Side-chain substitutions in a minibinder against a TlpA family protein disulfide reductase

Target, a TlpA family protein disulfide reductase from Pseudomonadota: MTRLPEPVPAPDFTLEDMDGETHSLSDLRGQVVMVNFWATWCPPCREEMPSMEEIYQALGGKGFQVLAVNQWETPDQVFPYMGQLDVYPSFPVLFDRDSSVADAYGVKGLPTTVLVDKQGRVVYRAVGGRNFNHPEVRALIERLIEE

Starting minibinder, 94 residues: SIERDLEELEDLLDSIDPDDVSAKEMKKLYDAFKKFLEKQRMEPILKLMETGYDPDDPDLEYIDENGYVVSKKIMWDQARSFVDVNLDFIRRNQ

Co-folded model of the target and the binder:
């Protein structure tokens, strides 16, 4: 993941999950948040999702949260896709139905993933598929949790 | 219909070898896909799918500012997946 030259305020959002429950980024101050932008038609998005679940299992609830922000699609489109994954994600899947959140974050390609620090600032960005359980990525997240 | 329009894109994708895509073929695919998205009022999807493809220099391969190697095959793969996923969804809900 690439460190930004200067941390920038993360655009806030409030989106619904698969069950219609709302999640706001601003409610997560004090935690490091991985915000992932994805869609079902994005093959690298599928490939990286198991590693994102792994890091969430390791660090979730220990000052770390994952929000998987779907682009343009509906729960009805996403639910069958989630059932086909080897490991069903336990982190929230949120719906950016008009892609306005992705646009506010300057997302130009999928997947795009950012790390938001405990103060709500974007500090790291990854464009394209990653192994999010890689020791280097884990070390980045752990440092942000301790800062 | 959206299904018929997607089937036309499917036919175009089938006519292209993703491992040997010419610049002309790739521009034709890009233009057809852009037109489809504009008709469906889904223009934001194009931005999310481009992944550094330049329709004005379709033979260009470069490492972008984030370390991506862009290629015609990446754009083809995403366009293909988009068509397949949406046709499957439409056909299941008929």
């Amino acid at each position: 993941m690439t460190r930004l030259p200067e941390p920038v305020p993360a655009p806030d959002f409030t989106l619904e999950d698969m069950d219609g429950e709302t999640h706001s980024l601003s409610d997560l101050r004090g935690q490091v948040v991985m915000v992932n932008f994805w869609a079902t038609w994005c093959p690298p998005c599928r490939e990286e999702m198991p590693s994102m679940e792994e890091i969430y299992q390791a660090l979730g609830g220990k000052g770390f949260q994952v929000l998987a922000v779907n682009q343009w699609e509906t729960p009805d489109q996403v639910f069958p896709y989630m059932g086909q994954l080897d490991v069903y994600p336990s982190f929230p899947v949120l719906f950016d139905r008009d892609s306005s959140v992705a646009d506010a974050y300057g997302v130009k390609g999928l997947p795009t993933t950012v790390l938001v620090d405990k103060q709500g600032r974007v500090v790291y960005r990854a464009v394209g598929g990653r192994n999010f359980n890689h020791p280097e990525v884990r070390a980045l997240i752990e440092r942000l949790i301790e800062e | 219909s959206i299904e018929r329009d997607l089937e036309e894109l499917e036919d175009l994708l089938d006519s292209i070898d993703p491992d040997d895509v010419s610049a002309k073929e790739m521009k034709k695919l890009y233009d057809a896909f852009k037109k489809f998205l504009e008709k469906q009022r889904m223009e934001p999807i194009l931005k999310l799918m481009e992944t550094g493809y330049d329709p004005d220099d379709p033979d260009l391969e470069y490492i972008d500012e984030n370390g991506y190697v862009v290629s015609k095959k990446i754009m083809w793969d995403q366009a293909r997946s988009f068509v397949d996923v949406n046709l499957d969804f439409i056909r299941r809900n008929q």

The site centered on two loop tryptophans of the target, W41 and W72. The binder's third helix lay against both and reached target L110, while its fourth helix covered target T40, W41, P43, D76 and Q77. All structures and binding outcomes here were computed, with no affinity measurements behind them. Each round modified the baseline, meaning the best design up to that point.

Round 1. Two substitutions were made, M to L at position 49 in the third helix and F to V at position 82 in the fourth. Both original residues rested against target W41. The pair was predicted to be severely damaging and was discarded. No reliable complex could be modelled, possibly because the shorter, branched side chains left the tryptophan poorly covered.

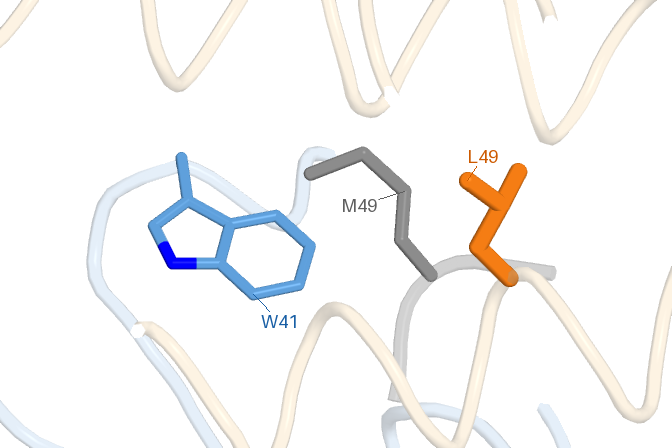
M to L at position 49, overlaid on the earlier pose, with the old side chain gray, the new one orange and target W41 blue. In every panel, a dashed line is a polar contact in that particular model; the text counts only contacts that most of the models share.

Round 2. The substitution was I to L at position 45, a third-helix residue touching target W72. It was predicted to be tolerated, with no clear gain, and the baseline stood. Leucine kept that contact, although binder L48 lost touch with target W41. The two similarly sized hydrocarbons probably served much the same purpose.

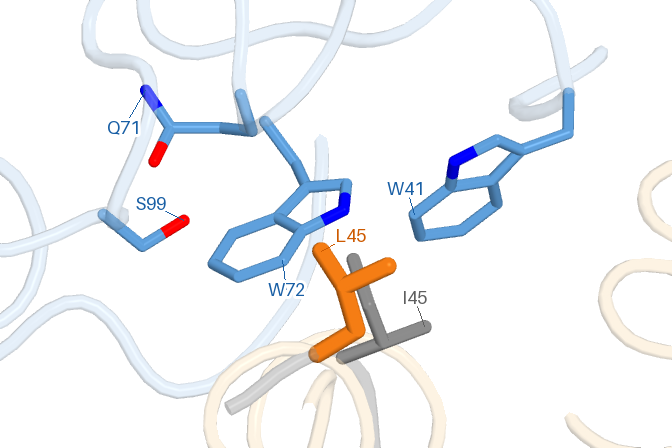
I to L at position 45, with target W41, Q71, W72 and S99.

Round 3. I to V at position 45 was combined with V to F at position 85 in the fourth helix. The original residues touched target W72 and T40, respectively. Predicted affinity was far lower, and neither substitution was kept. The variant had no dependable binding orientation. Crowding by phenylalanine was one possible cause, but its effect could not be separated from that of the smaller valine.

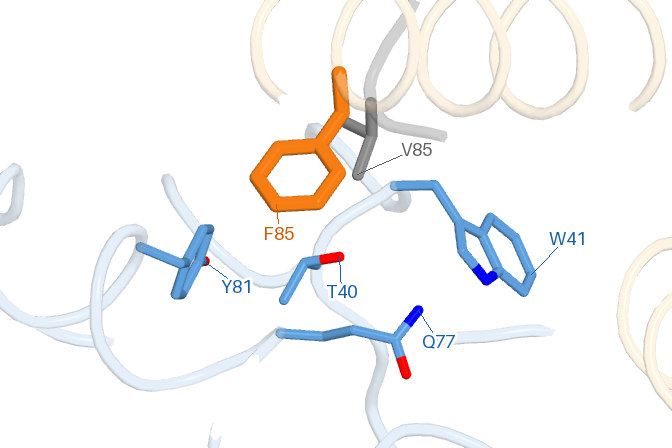
V to F at position 85, with target T40, W41, Q77 and Y81.

Round 4. Q to Y at position 78 replaced a fourth-helix glutamine that lay against target W41. The variant was predicted to bind better and became the baseline. Tyrosine contacted target W41, C42, P43 and P44 and hydrogen-bonded to the backbone of target L110. Its ring probably suited this largely nonpolar patch while holding the hydroxyl within reach of the neighboring loop.

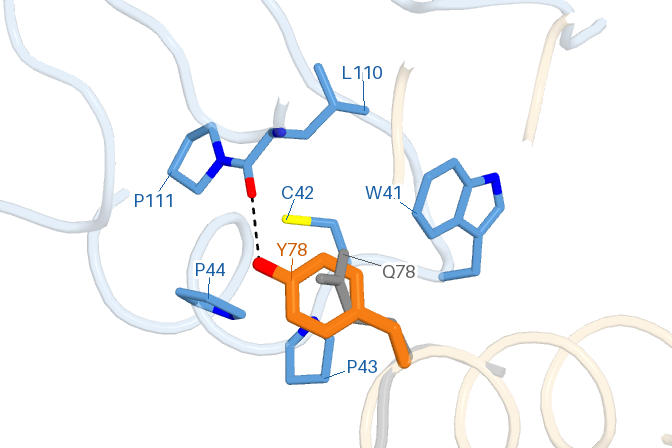
Q to Y at position 78, with target W41 to P44, L110 and P111.

Round 5. This round paired P to V at position 44, in the third helix against target W72, with V to S at position 85, against target T40. The combination was computed to be highly unfavorable and was dropped. No trustworthy complex emerged. Removing proline may have altered the helix, or the small, polar serine may have weakened packing.

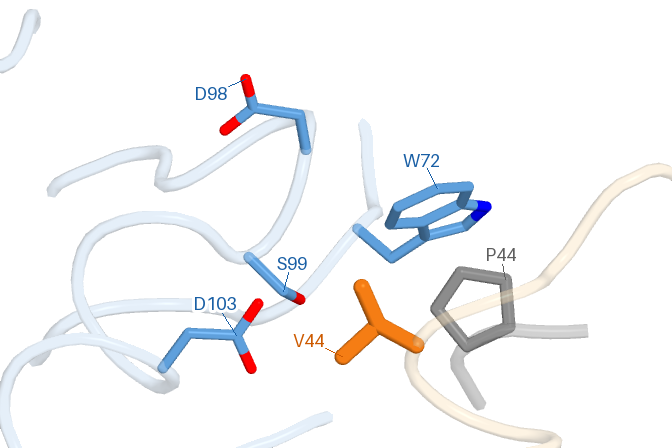
P to V at position 44, overlaid on the earlier pose, with target W72, D98, S99 and D103.

Round 6. T to Y at position 51 changed a loop residue with no persistent target contact. The predicted effect was positive, and the substitution was carried forward. Tyrosine reached target G109 and binder Y68 met target V127, although binder L48 lost its contact with target W41 and its backbone hydrogen bond to target L110. The wider coverage apparently outweighed those losses.

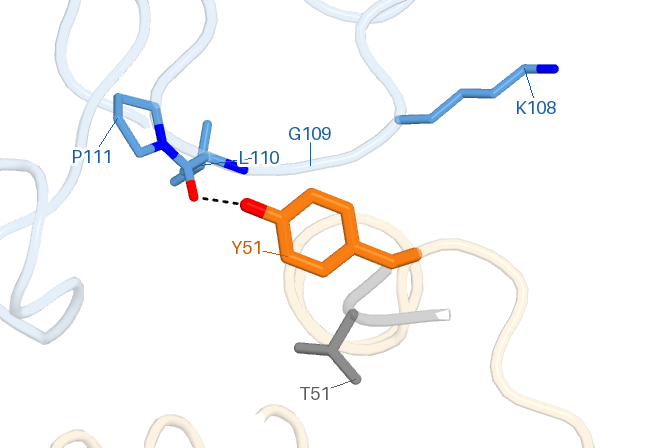
T to Y at position 51, with target K108, G109, L110 and P111.

Round 7. The substitutions were I to V at position 2, in the first helix, and E to F at position 50, in a loop. Neither original residue consistently touched the target. Predicted affinity was higher, and both entered the baseline. The new residues made no lasting contacts either, so the interface did not explain the gain.

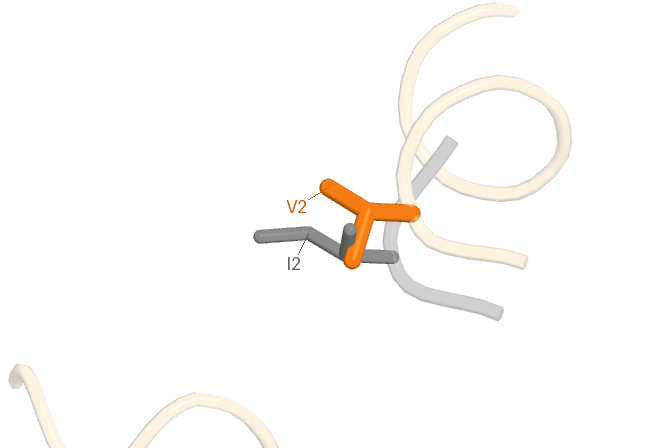
I to V at position 2, with no target residue close enough to show.

Round 8. F to L at position 82 replaced an aromatic neighbor of target W41. The variant was predicted to bind worse, so phenylalanine stayed. Leucine still touched the tryptophan, but probably matched its flat surface less well than the larger ring had.

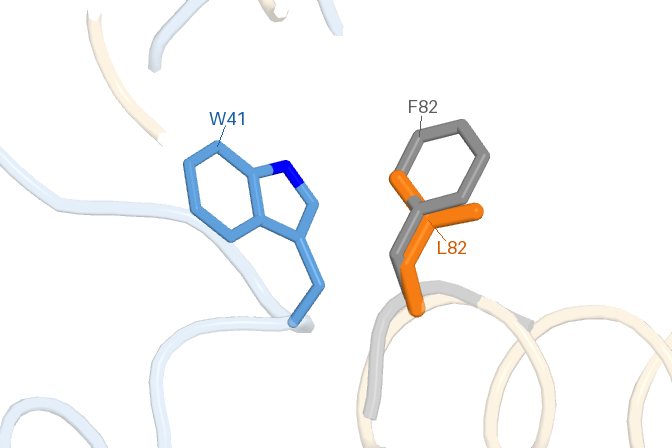
F to L at position 82, with target W41.

Round 9. R to G at position 41 altered a binder loop residue that only grazed target W72, and F to W at position 89 altered a fourth-helix residue against target D76 and Q77. Together they were predicted to be advantageous and were retained. Glycine remained marginal to the interface, while tryptophan touched target Q77 and hydrogen-bonded to the backbone of target D76. Binder Y68 also gained contact with target K108 and hydrogen bonds to its backbone and to target T112. The indole NH, which phenylalanine lacks, may have helped, but neither substitution was tested alone.

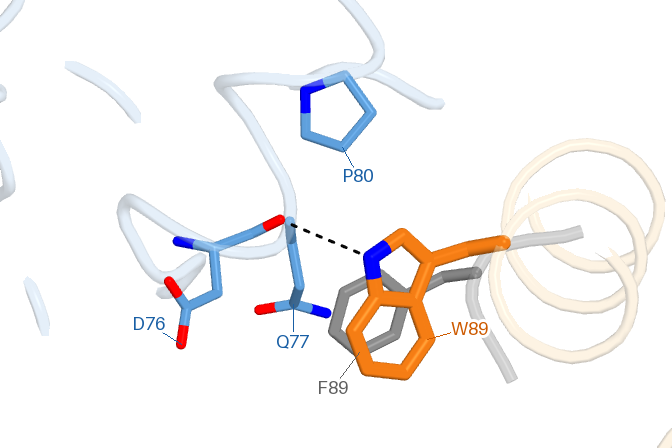
F to W at position 89, with target D76, Q77 and P80.

Round 10. M to W at position 49 enlarged a side chain lying against target W41. The predicted effect was strongly negative, and methionine was kept. The new residue still touched target W41, but binder I45 lost the contact it had by then formed there. A rigid indole may have disrupted packing that flexible methionine allowed.

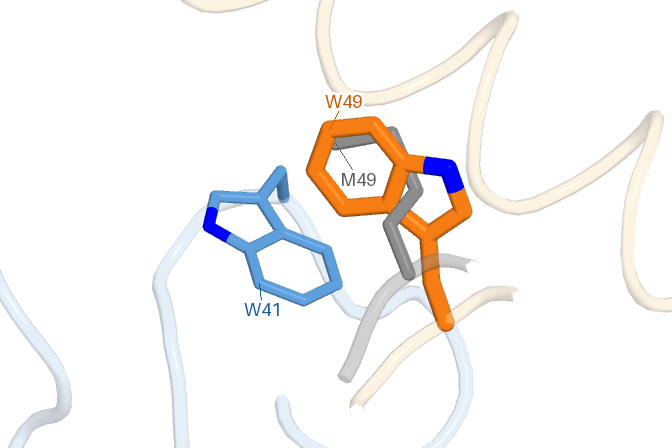
M to W at position 49, with target W41.

Round 11. Y to E at position 51 replaced the loop tyrosine, which now rested against target K108. The substitution was computed to be unfavorable and was not adopted. Glutamate touched target K108 and G109, suggesting that a complementary charge beside the lysine could not make up for the lost aromatic surface.

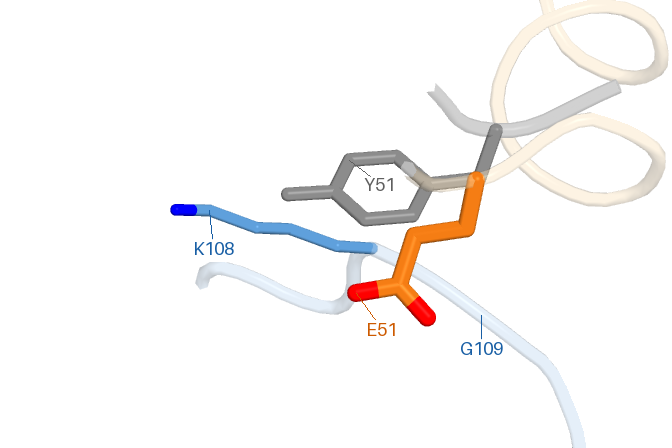
Y to E at position 51, with target K108 and G109.

Round 12. Y to M at position 68 accompanied F to D at position 82. Binder Y68, in the second strand, touched target V107, K108, G109 and V127 and hydrogen-bonded to target T112 and the K108 backbone; binder F82 touched target W41. The variant was predicted to bind far worse and was set aside. It could not be placed reliably on the target. Loss of the tyrosine's hydrogen bonds, burial of a charge beside the tryptophan, or both could have been responsible.

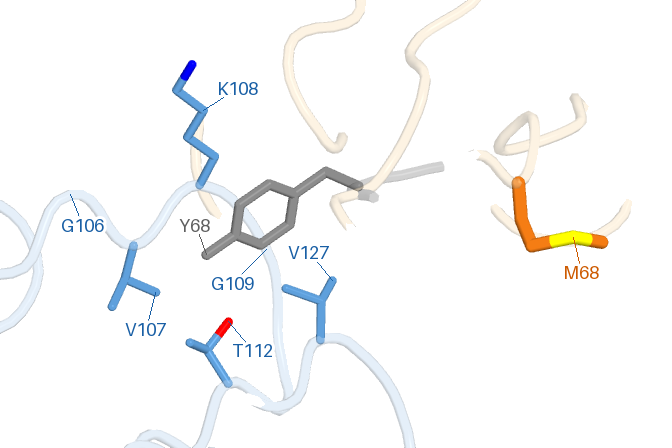
Y to M at position 68, overlaid on the earlier pose, with target G106 to G109, T112 and V127.

Round 13. L to W at position 48 changed a third-helix residue then touching target W41, Q71 and L110. Predicted affinity was lower, and leucine remained. Tryptophan contacted target Q71, S99, A102 and V107 through L110 and hydrogen-bonded to the V107 backbone, while binder N66 gained a hydrogen bond to target R125. Position 48 no longer touched target W41, however, which may have mattered more than the additions.

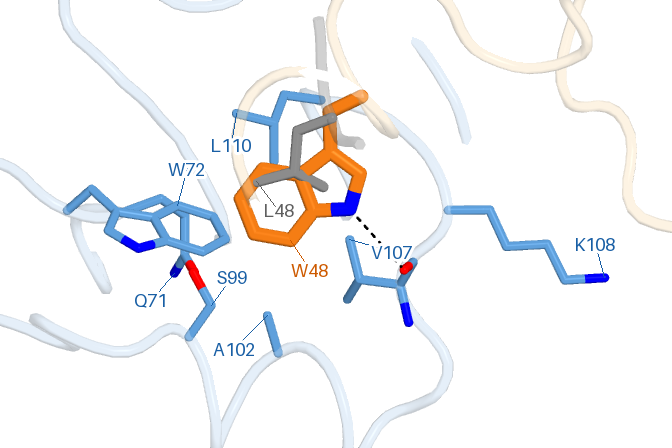
L to W at position 48, with target Q71, W72, S99, A102, V107, K108 and L110.

Round 14. I to E at position 74 changed a fourth-helix residue without sustained target contact. It was predicted to be damaging, leaving the baseline unchanged. Glutamate also stayed clear of the target. Binder Y51 gained contact with target G109, but binder Y68 lost its contacts with target K108 and G109, including the backbone hydrogen bond. The charge may have disturbed the binder's own packing around Y68.

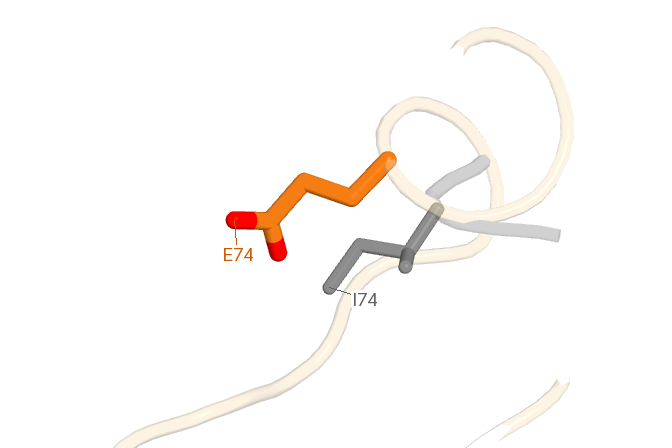
I to E at position 74, with no target residue near enough to draw.

Round 15. Y to K at position 51 again replaced the tyrosine beside target K108. Predicted affinity was much lower, and tyrosine was kept. Lysine hydrogen-bonded to the backbone of target L110, and binder E65 and N66 engaged target V127, but binder Y68 lost its hold on target K108 and G109. As with glutamate, losing the ring was probably costly, and repulsion from target K108 may have deepened the penalty.

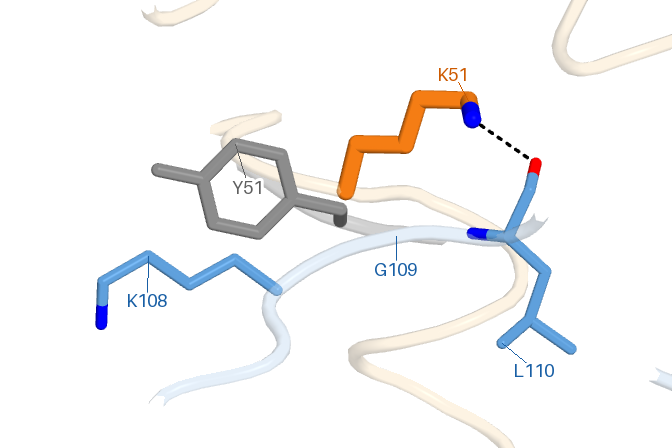
Y to K at position 51, with target K108, G109 and L110.

Round 16. Y to M at position 78 was combined with F to M at position 82. Both rings touched target W41, and the tyrosine also reached target C42 through P44 and the L110 backbone. The pair was computed to be unfavorable and was not retained. Both methionines still met target W41, but position 78 lost target P43 and its hydrogen bond. Binder Y68 left target K108 and G109, while binder Y51 gained G109. Flexible chains seemed a poor replacement for the rings, though their separate effects were unresolved.

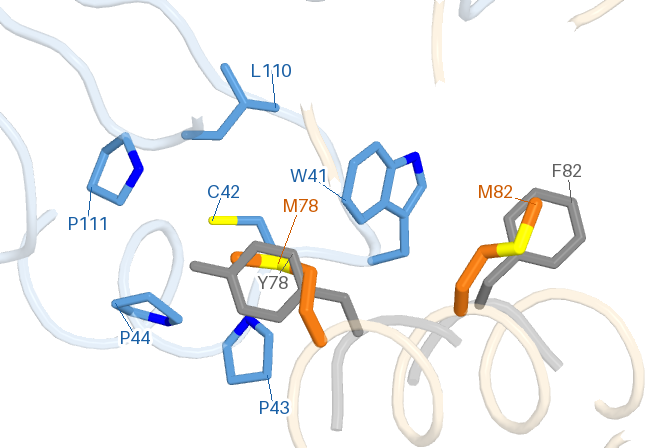
Y to M at position 78 and F to M at position 82, with target W41 to P44, L110 and P111.

The best design was the baseline set in round 9, which was predicted to bind far better than the start and had a confidently modelled interface. Its substituted residues were V2, G41, F50, Y51, Y78 and W89.

Final sequence: SVERDLEELEDLLDSIDPDDVSAKEMKKLYDAFKKFLEKQGMEPILKLMFYGYDPDDPDLEYIDENGYVVSKKIMWDYARSFVDVNLDWIRRNQ

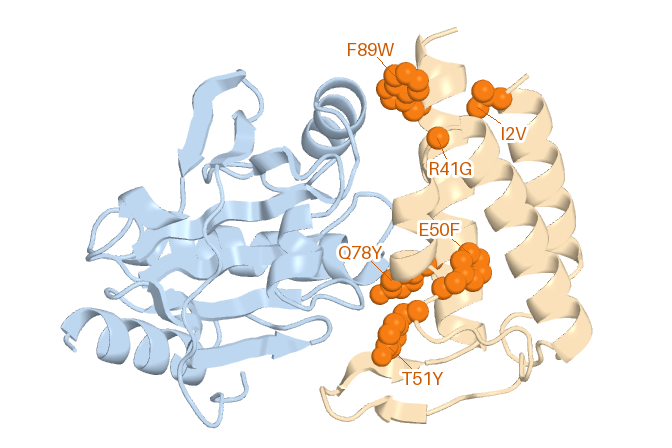
The final complex, with the target pale blue, the binder pale orange and side chains that differ from the start as orange spheres.

Overall, the predictions favored a fitted, mostly nonpolar enclosure of target W41 by binder I45, L48, M49, Y78 and F82, with binder S81 hydrogen-bonding to its backbone. Binder M42, P44 and either I or L at position 45 covered target W72. Tyrosine was favored at binder position 78, where it combined packing with a backbone hydrogen bond, and at position 51, beside target K108. Binder Y68 and W89 offered further hydrogen-bonding rings, and binder V85 a small nonpolar contact with target T40, although these positions were varied only in pairs. The predictions disfavored tryptophan at binder positions 48 and 49, loss of the ring at 82, either charge at 51 and glutamate at 74, even where such substitutions added contacts.